# A nanobody against a Bacteriovorax DUF4156 protein

The target was a DUF4156 domain-containing protein from an unclassified Bacteriovorax, possibly a single domain of it: MKTLTLSILAVLTLTSCAVSKTKLTAQGDKIKVVHKKPSKCSAVVSVIGENDEGVLDLATNHARNLAGEKSANTLHVTDEVSHGSKWRVHATGYICK

The starting nanobody, numbered sequentially along its chain, was: QVQLVETGGGLVQPGGSLRLSCTASGFTFSDYRMTWYRQAPGKQRELVAVINPDGGRANYTDSVRGRFTISRDNTKNMVYLQMNSLKPEDTAVYYCNVYTSDSWGQGTQVTVSS

In silico complex, binder last:
């Protein structure tokens, strides 16, 4: 009795592993969000934050995570762009001392 | 603490105009992006417009683009929403905010009906 039940369990585990891109990572959570270009800082990345629902808060969290992946400690939000009722966040990641 | 006070709402016929005002305090106003949101009964609050700190760049949700204009006066700590060519679909409570903060005013009711 070697059964197909083991294969069904493996399929279920593969579908449950997705992590939301808008859940703040450790690096993203440390990112300071600013609304004016920071002084005495080095730009390291340009990012576009988004989420499936087009919500500004969650799009901003995604941008923080992307900038954190490039070792930024500061995120300068530079633009918001809509499509329909959904919004995406344009930002520049900086390293500030 | 952040305080936001919206005024200027009212009842208006389709095709009419209103100018909303928001007085902000408790933060360095000229450092922050400012937003207008609206919420119709039974619906989620939605972002309508956003303006950058110096007032030089604004963006709008598609349904209001060309009809609504966000502006700000950094000397008075005020943000405005000029609403032209109003439609019944614009009926909502309107709120200003400091970008996406958790601090909200009472809002101002806009009702567009014939």
């Amino acid at each position: 009795m070697k059964t197909l039940t083991l294969s069904i369990l493996a399929v279920l585990t593969l579908t449950s592993c997705a992590v939301s891109k808008t859940k703040l990572t450790a690096q993203g959570d440390k990112i300071k969000v600013v609304h004016k270009k920071p002084s005495k800082c080095s730009a390291v990345v340009s990012v576009i934050g988004e989420n499936d629902e087009g919500v500004l808060d969650l799009a901003t969290n995604h941008a923080r995570n992307l900038a954190g992946e490039k070792s930024a400690n500061t995120l300068h939000v530079t633009d918001e762009v809509s499509h329909g009722s959904k919004w995406r966040v344009h930002a520049t990641g900086y390293i500030c001392k | 603490q952040v305080q936001l006070v919206e005024t200027g709402g009212g009842l208006v016929q389709p095709g009419g105009s209103l100018r909303l005002s928001c007085t902000a305090s408790g933060f360095t106003f000229s450092d922050y992006r400012m937003t207008w949101y609206r919420q119709a009964p039974g619906k989620q609050r939605e972002l309508v417009a956003v303006i950058n700190p110096d007032g030089g760049r604004a963006n709008y949700t598609d349904s209001v683009r060309g009809r609504f204009t966000i502006s700000r006066d950094n000397t008075k700590n005020m943000v405005y929403l000029q609403m032209n060519s109003l439609k019944p679909e614009d009926t909502a409570v309107y709120y200003c905010n400091v970008y996406t903060s958790d601090s909200w005013g009472q809002g101002t009711q806009v009702t567009v009906s014939s």

Every verdict on binding came from a score for a predicted interface, and the structures too were computed rather than measured.

## CDR1 and the CDR2 strand

We began with R33G in CDR1, and predicted binding was far weaker. The arginine had lain against target H35 and V77, hydrogen-bonded to both, and formed a salt bridge with target E80. With glycine, no reliable complex emerged, which suggested that this site needed a side chain.

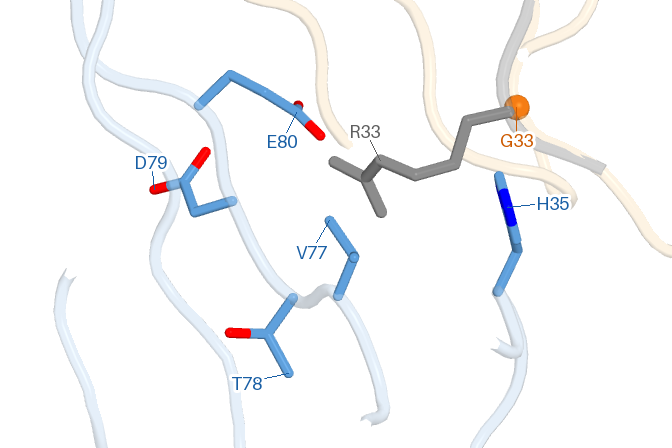
R33G overlaid on the parent's pose near target H35, V77 and E80, with the old side chain gray, the new one orange and target residues blue. In every panel, a dashed line is a polar contact in that particular model; the text follows the consensus of the predictions, so the two can differ.

Nearby, D31P came out far behind in the prediction. Proline still touched target K36 but could not keep the aspartate's salt bridge, and hydrogen bonds from binder R33 to target H35 and binder Y99 to target E80 also went. Losing the charge probably hurt, as may stiffening the loop.

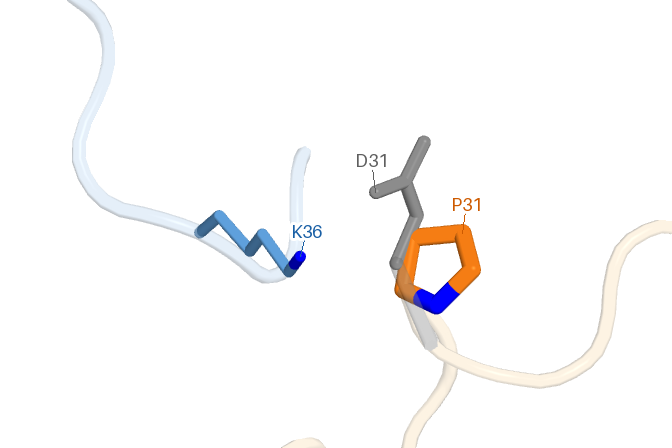
D31P beside target K36.

D31Y was also much inferior by the score. A bulky, neutral ring replaced the acid paired with target K36, and the model found no convincing placement. Again, the charge pair seemed important.

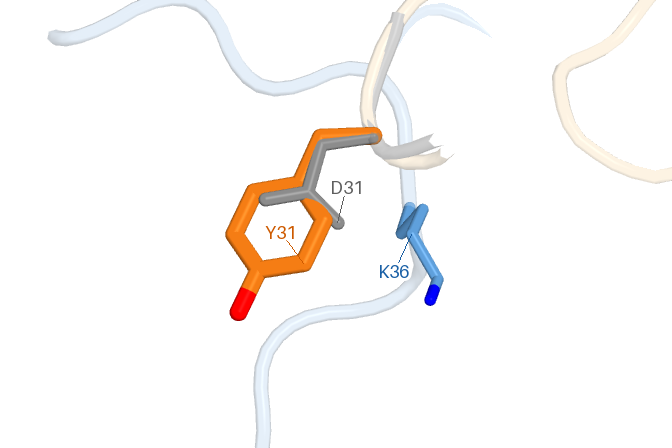
D31Y overlaid on the parent's pose, with target K36.

In CDR2, N59L underperformed badly in silico. The asparagine had hydrogen-bonded to target D79 and the backbone of E80 while resting on W87. Leucine is similar in size but cannot make those bonds, which may explain why the pose became uncertain.

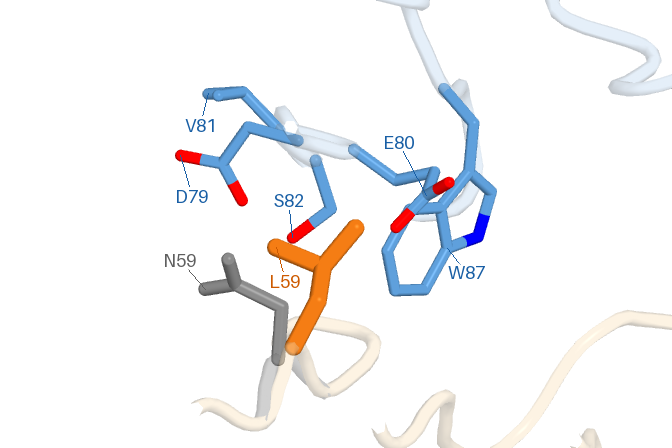
N59L overlaid on the parent's pose, near target D79, E80 and W87.

With R33K+V50D, predicted binding fell steeply. No dependable pose remained. Lysine kept the charge but lacked arginine's broad hydrogen-bonding head, while aspartate put an acid where valine had met target E80 and W87. Repulsion from E80 was plausible, but either change could have been responsible.

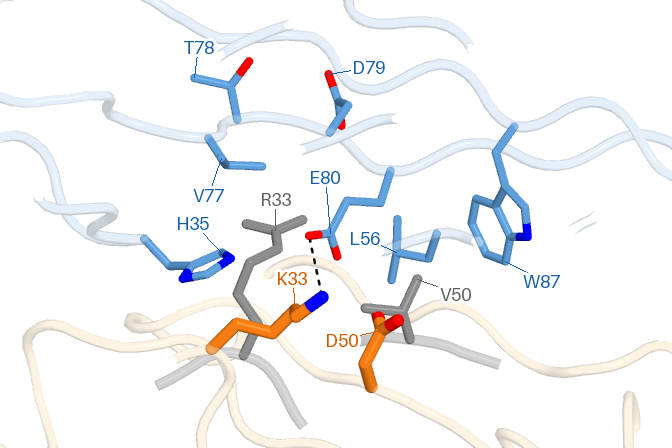
R33K+V50D near target H35, V77, E80 and W87.

S30P outperformed the starting design in silico. Serine and proline alike only grazed target K36, and binder D62 even lost a hydrogen bond to target S82, so the contacts did not explain the gain. This design became the parent sequence, the one we built on and compared against.

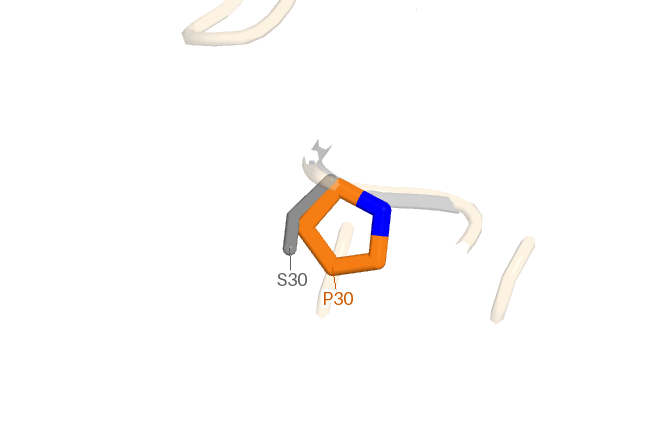
S30P, with no target residue near enough to be drawn.

## CDR3 and the surface around target E80

R33N+Y99R came out well behind its parent in the prediction. Asparagine kept contact with target H35 and hydrogen-bonded to E80, but left V77. In CDR3, Y99 had touched target H35, L56, V77 and E80, with a hydrogen bond to E80. Arginine bridged target D57 and E80 but gave up H35 and V77, so new salt bridges did not ensure a better interface.

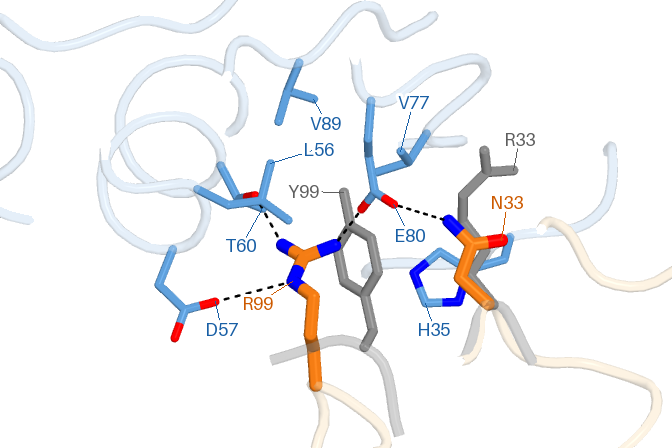
R33N+Y99R among target H35, L56, D57, V77 and E80.

Y99R alone was likewise far inferior by the score. It yielded no trustworthy complex, so this change was enough for a large loss. A flexible, charged chain apparently could not replace the ring between target H35 and L56.

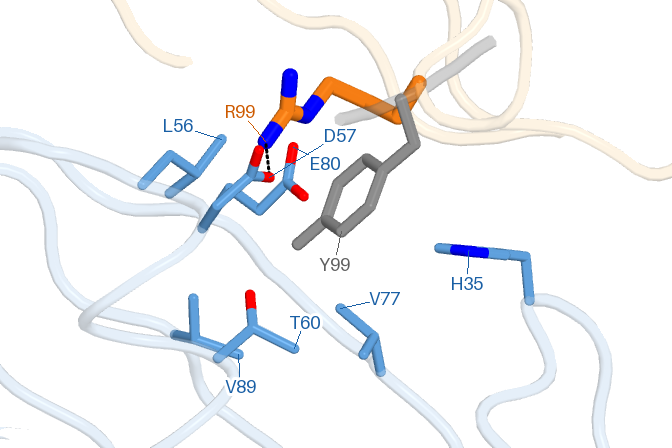
Y99R near target H35, L56, D57 and E80.

For V50P, predicted binding was much weaker. Valine's contacts with target E80 and W87 gave way to an unsettled pose. Proline lacks a backbone NH and may have distorted the binder strand carrying this position.

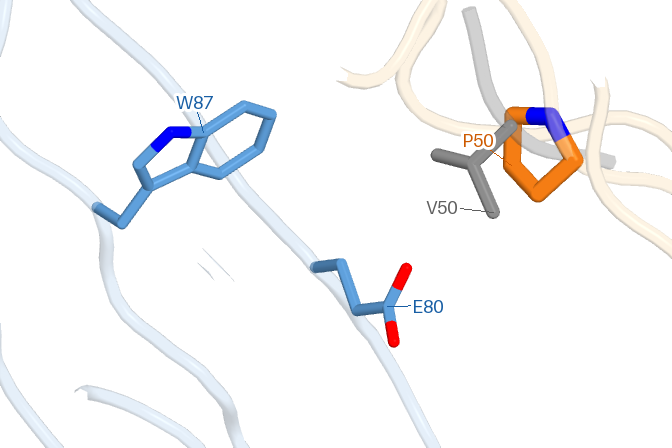
V50P facing target E80 and W87.

D31G also underperformed by a wide margin in silico. Glycine lost target K36 and merely brushed H35, while binder Y32 and R33 each lost a contact with H35. New hydrogen bonds elsewhere evidently did not compensate.

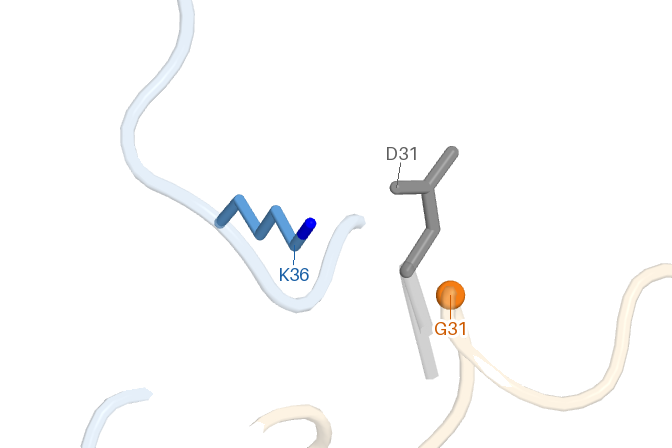
D31G beside target K36.

Y99F, small as the change was, fell far behind in the prediction. It kept the ring and removed only the hydroxyl, yet the complex could no longer be placed with confidence. Tyrosine's hydrogen bond to target E80 was the likely missing piece in this parent sequence.

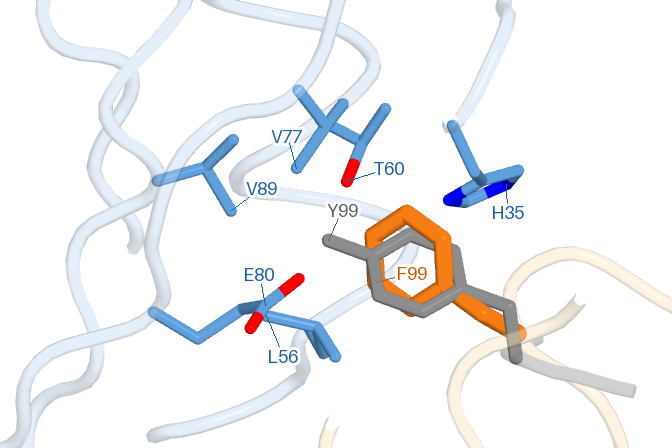
Y99F near target H35, L56, V77 and E80.

R33N+T100F was about level with the parent by the score. N33 again held target H35 and E80, and binder R57 gained a salt bridge to E80 and a hydrogen bond to the backbone of target T78. However, phenylalanine lost threonine's contacts with target L56 and D57, and binder Y99 lost L56, V77 and its bond to E80. Gains and losses may have cancelled, and we kept the parent sequence.

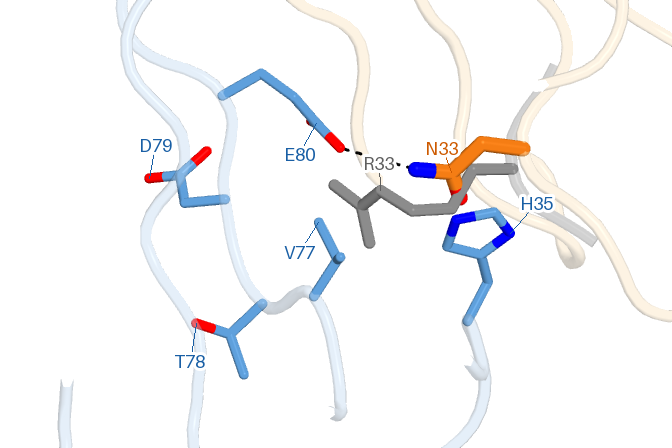
The R33N change near target H35, V77, T78 and E80.

## The contacts with target H35 and D79

P53T in CDR2 gave stronger predicted binding. Threonine sat against target H35 and K36 just as proline had, so the contacts offered no explanation, though a less constrained loop might have helped. The new parent sequence carried S30P+P53T.

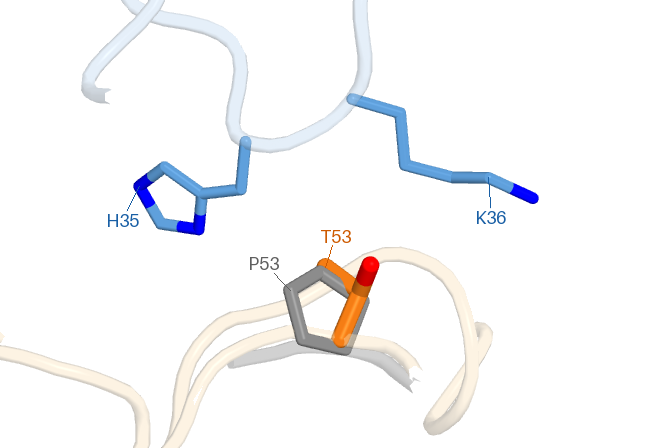
P53T beside target H35 and K36.

Y32E+R57Y was far inferior by the score. It replaced the ring touching target H35 and removed the salt bridge to target D79, leaving no credible pose. Either loss could have mattered.

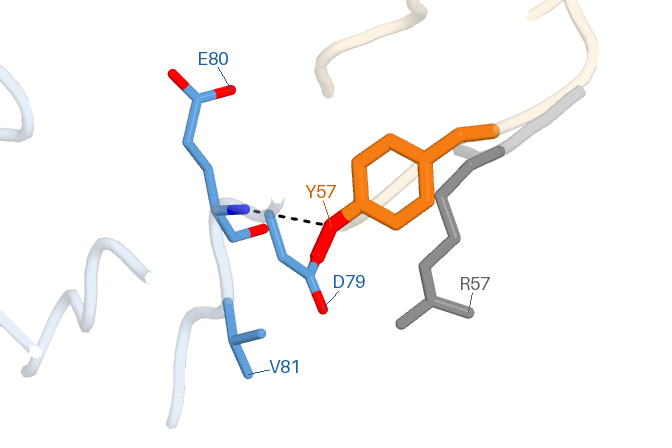
The R57Y change near target D79, E80 and V81.

On this parent, Y99R again came out behind in the prediction, though less severely. Arginine bridged target D57 and E80 and hydrogen-bonded to T60, but lost H35 and V77, while binder T100 came away from target L56 and D57. Close packing seemed to be worth more here than added charge.

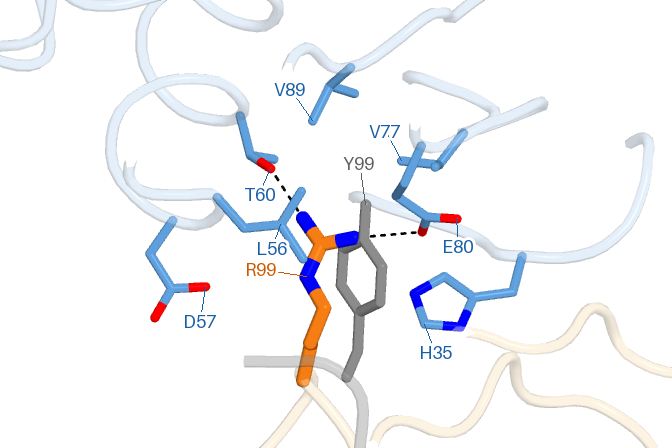
Y99R among target H35, L56, D57, T60 and E80.

Y32T+N59M underperformed heavily in silico. No clear pose survived the loss of both the ring on target H35 and the amide bonded to the backbone of target E80. This agreed with N59L, although the two changes could not be separated.

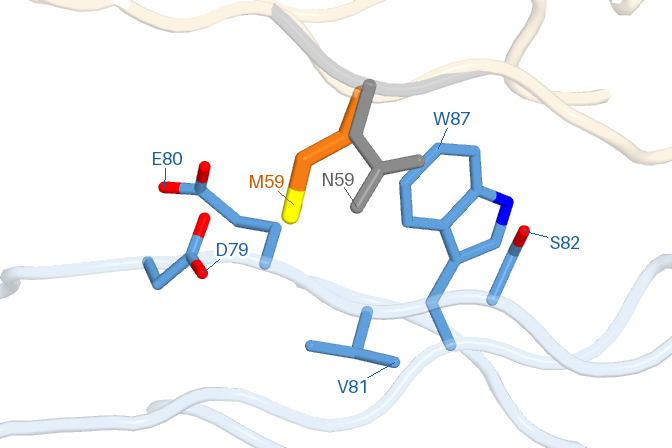
The N59M change overlaid on the parent's pose, near target D79, E80 and W87.

## The rim of CDR1 and the target's acidic residues

P30D+R33N was superior to the parent by the score. D30, like proline, hardly reached target K36. N33 kept its backbone bond to target H35 and traded the salt bridge with E80 for a hydrogen bond, while binder Y32 left H35. Binder R57 again picked up target E80 and the backbone of T78, perhaps because the shorter N33 left room. Neither change could take sole credit, and both entered the parent sequence.

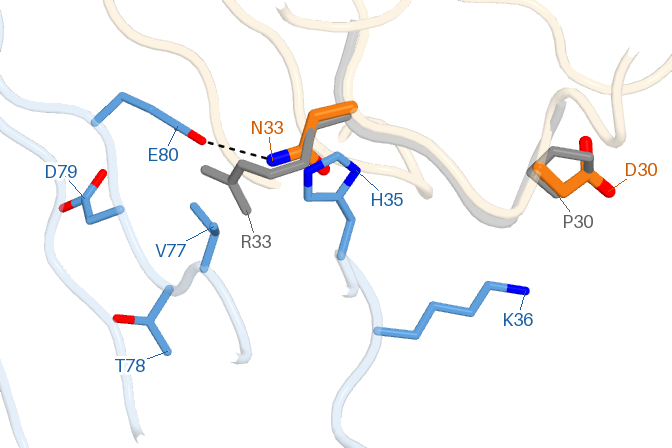
P30D+R33N near target H35, K36, T78 and E80.

V50K made predicted binding far weaker. Lysine kept valine's contacts and added salt bridges to target D79 and E80, but binder R57 lost its links to T78 and E80, and binder T61 lost its bond to target G84. The long, charged chain probably competed with R57 in a space better suited to valine.

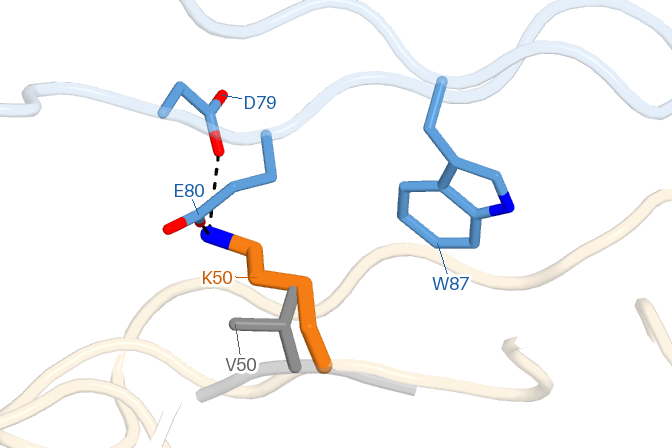
V50K near target D79, E80 and W87.

D31Y+T100H came out behind in the prediction. Histidine hydrogen-bonded to target D57, N61 and R64 but left L56. Meanwhile, position 31 lost its salt bridge to target K36, and binder Y99 its bond to target E80. Given the earlier changes at 31, tyrosine was the likelier cause, but histidine's own effect remained unknown.

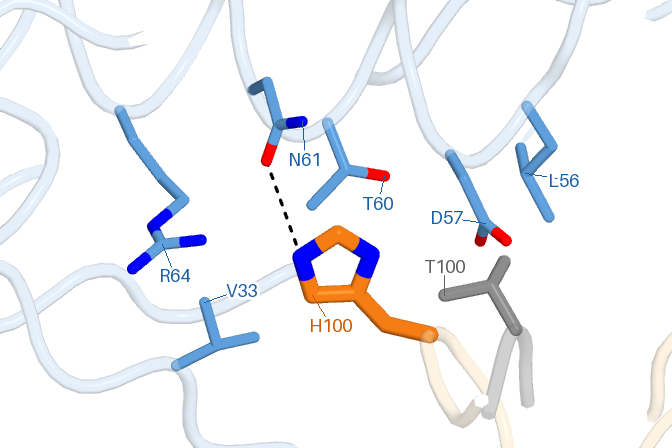
The T100H change near target L56, D57, T60, N61 and R64.

## What the predictions favored

The best design carried S30D+R33N+P53T, had a confidently modelled interface and far outperformed the start in silico: QVQLVETGGGLVQPGGSLRLSCTASGFTFDDYNMTWYRQAPGKQRELVAVINTDGGRANYTDSVRGRFTISRDNTKNMVYLQMNSLKPEDTAVYYCNVYTSDSWGQGTQVTVSS

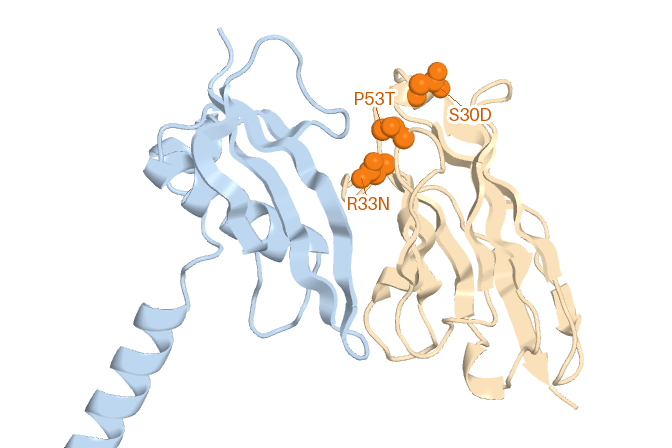
The final complex, with the target pale blue, the binder pale orange and side chains that differ from the start as orange spheres.

The predictions favored an acid at binder position 31 for target K36, and tyrosine at 99, its ring between target H35 and L56 and its hydroxyl on E80. Position 33 needed a polar side chain reaching target H35 and E80, and asparagine served as well as arginine in suitable combinations. Compact, nonpolar V50 and hydrogen-bonding N59 suited target E80 and W87, with binder R57 supplying a positive charge for D79 and E80.

D30 and T53 belonged to the favored sequence, though their contacts did not show why. Binder T100 rested on target L56 and D57, and framework residues L47, Y60, T61, D62 and R65 met the target around S82, G84 and W87, but none was changed alone.

The predictions argued against removing the acid at 31, glycine at 33, proline or charge at 50, a purely hydrophobic side chain at 59, and arginine or phenylalanine at 99. Above all, they did not reward new salt bridges to this target's acids when those displaced existing packing and hydrogen bonds.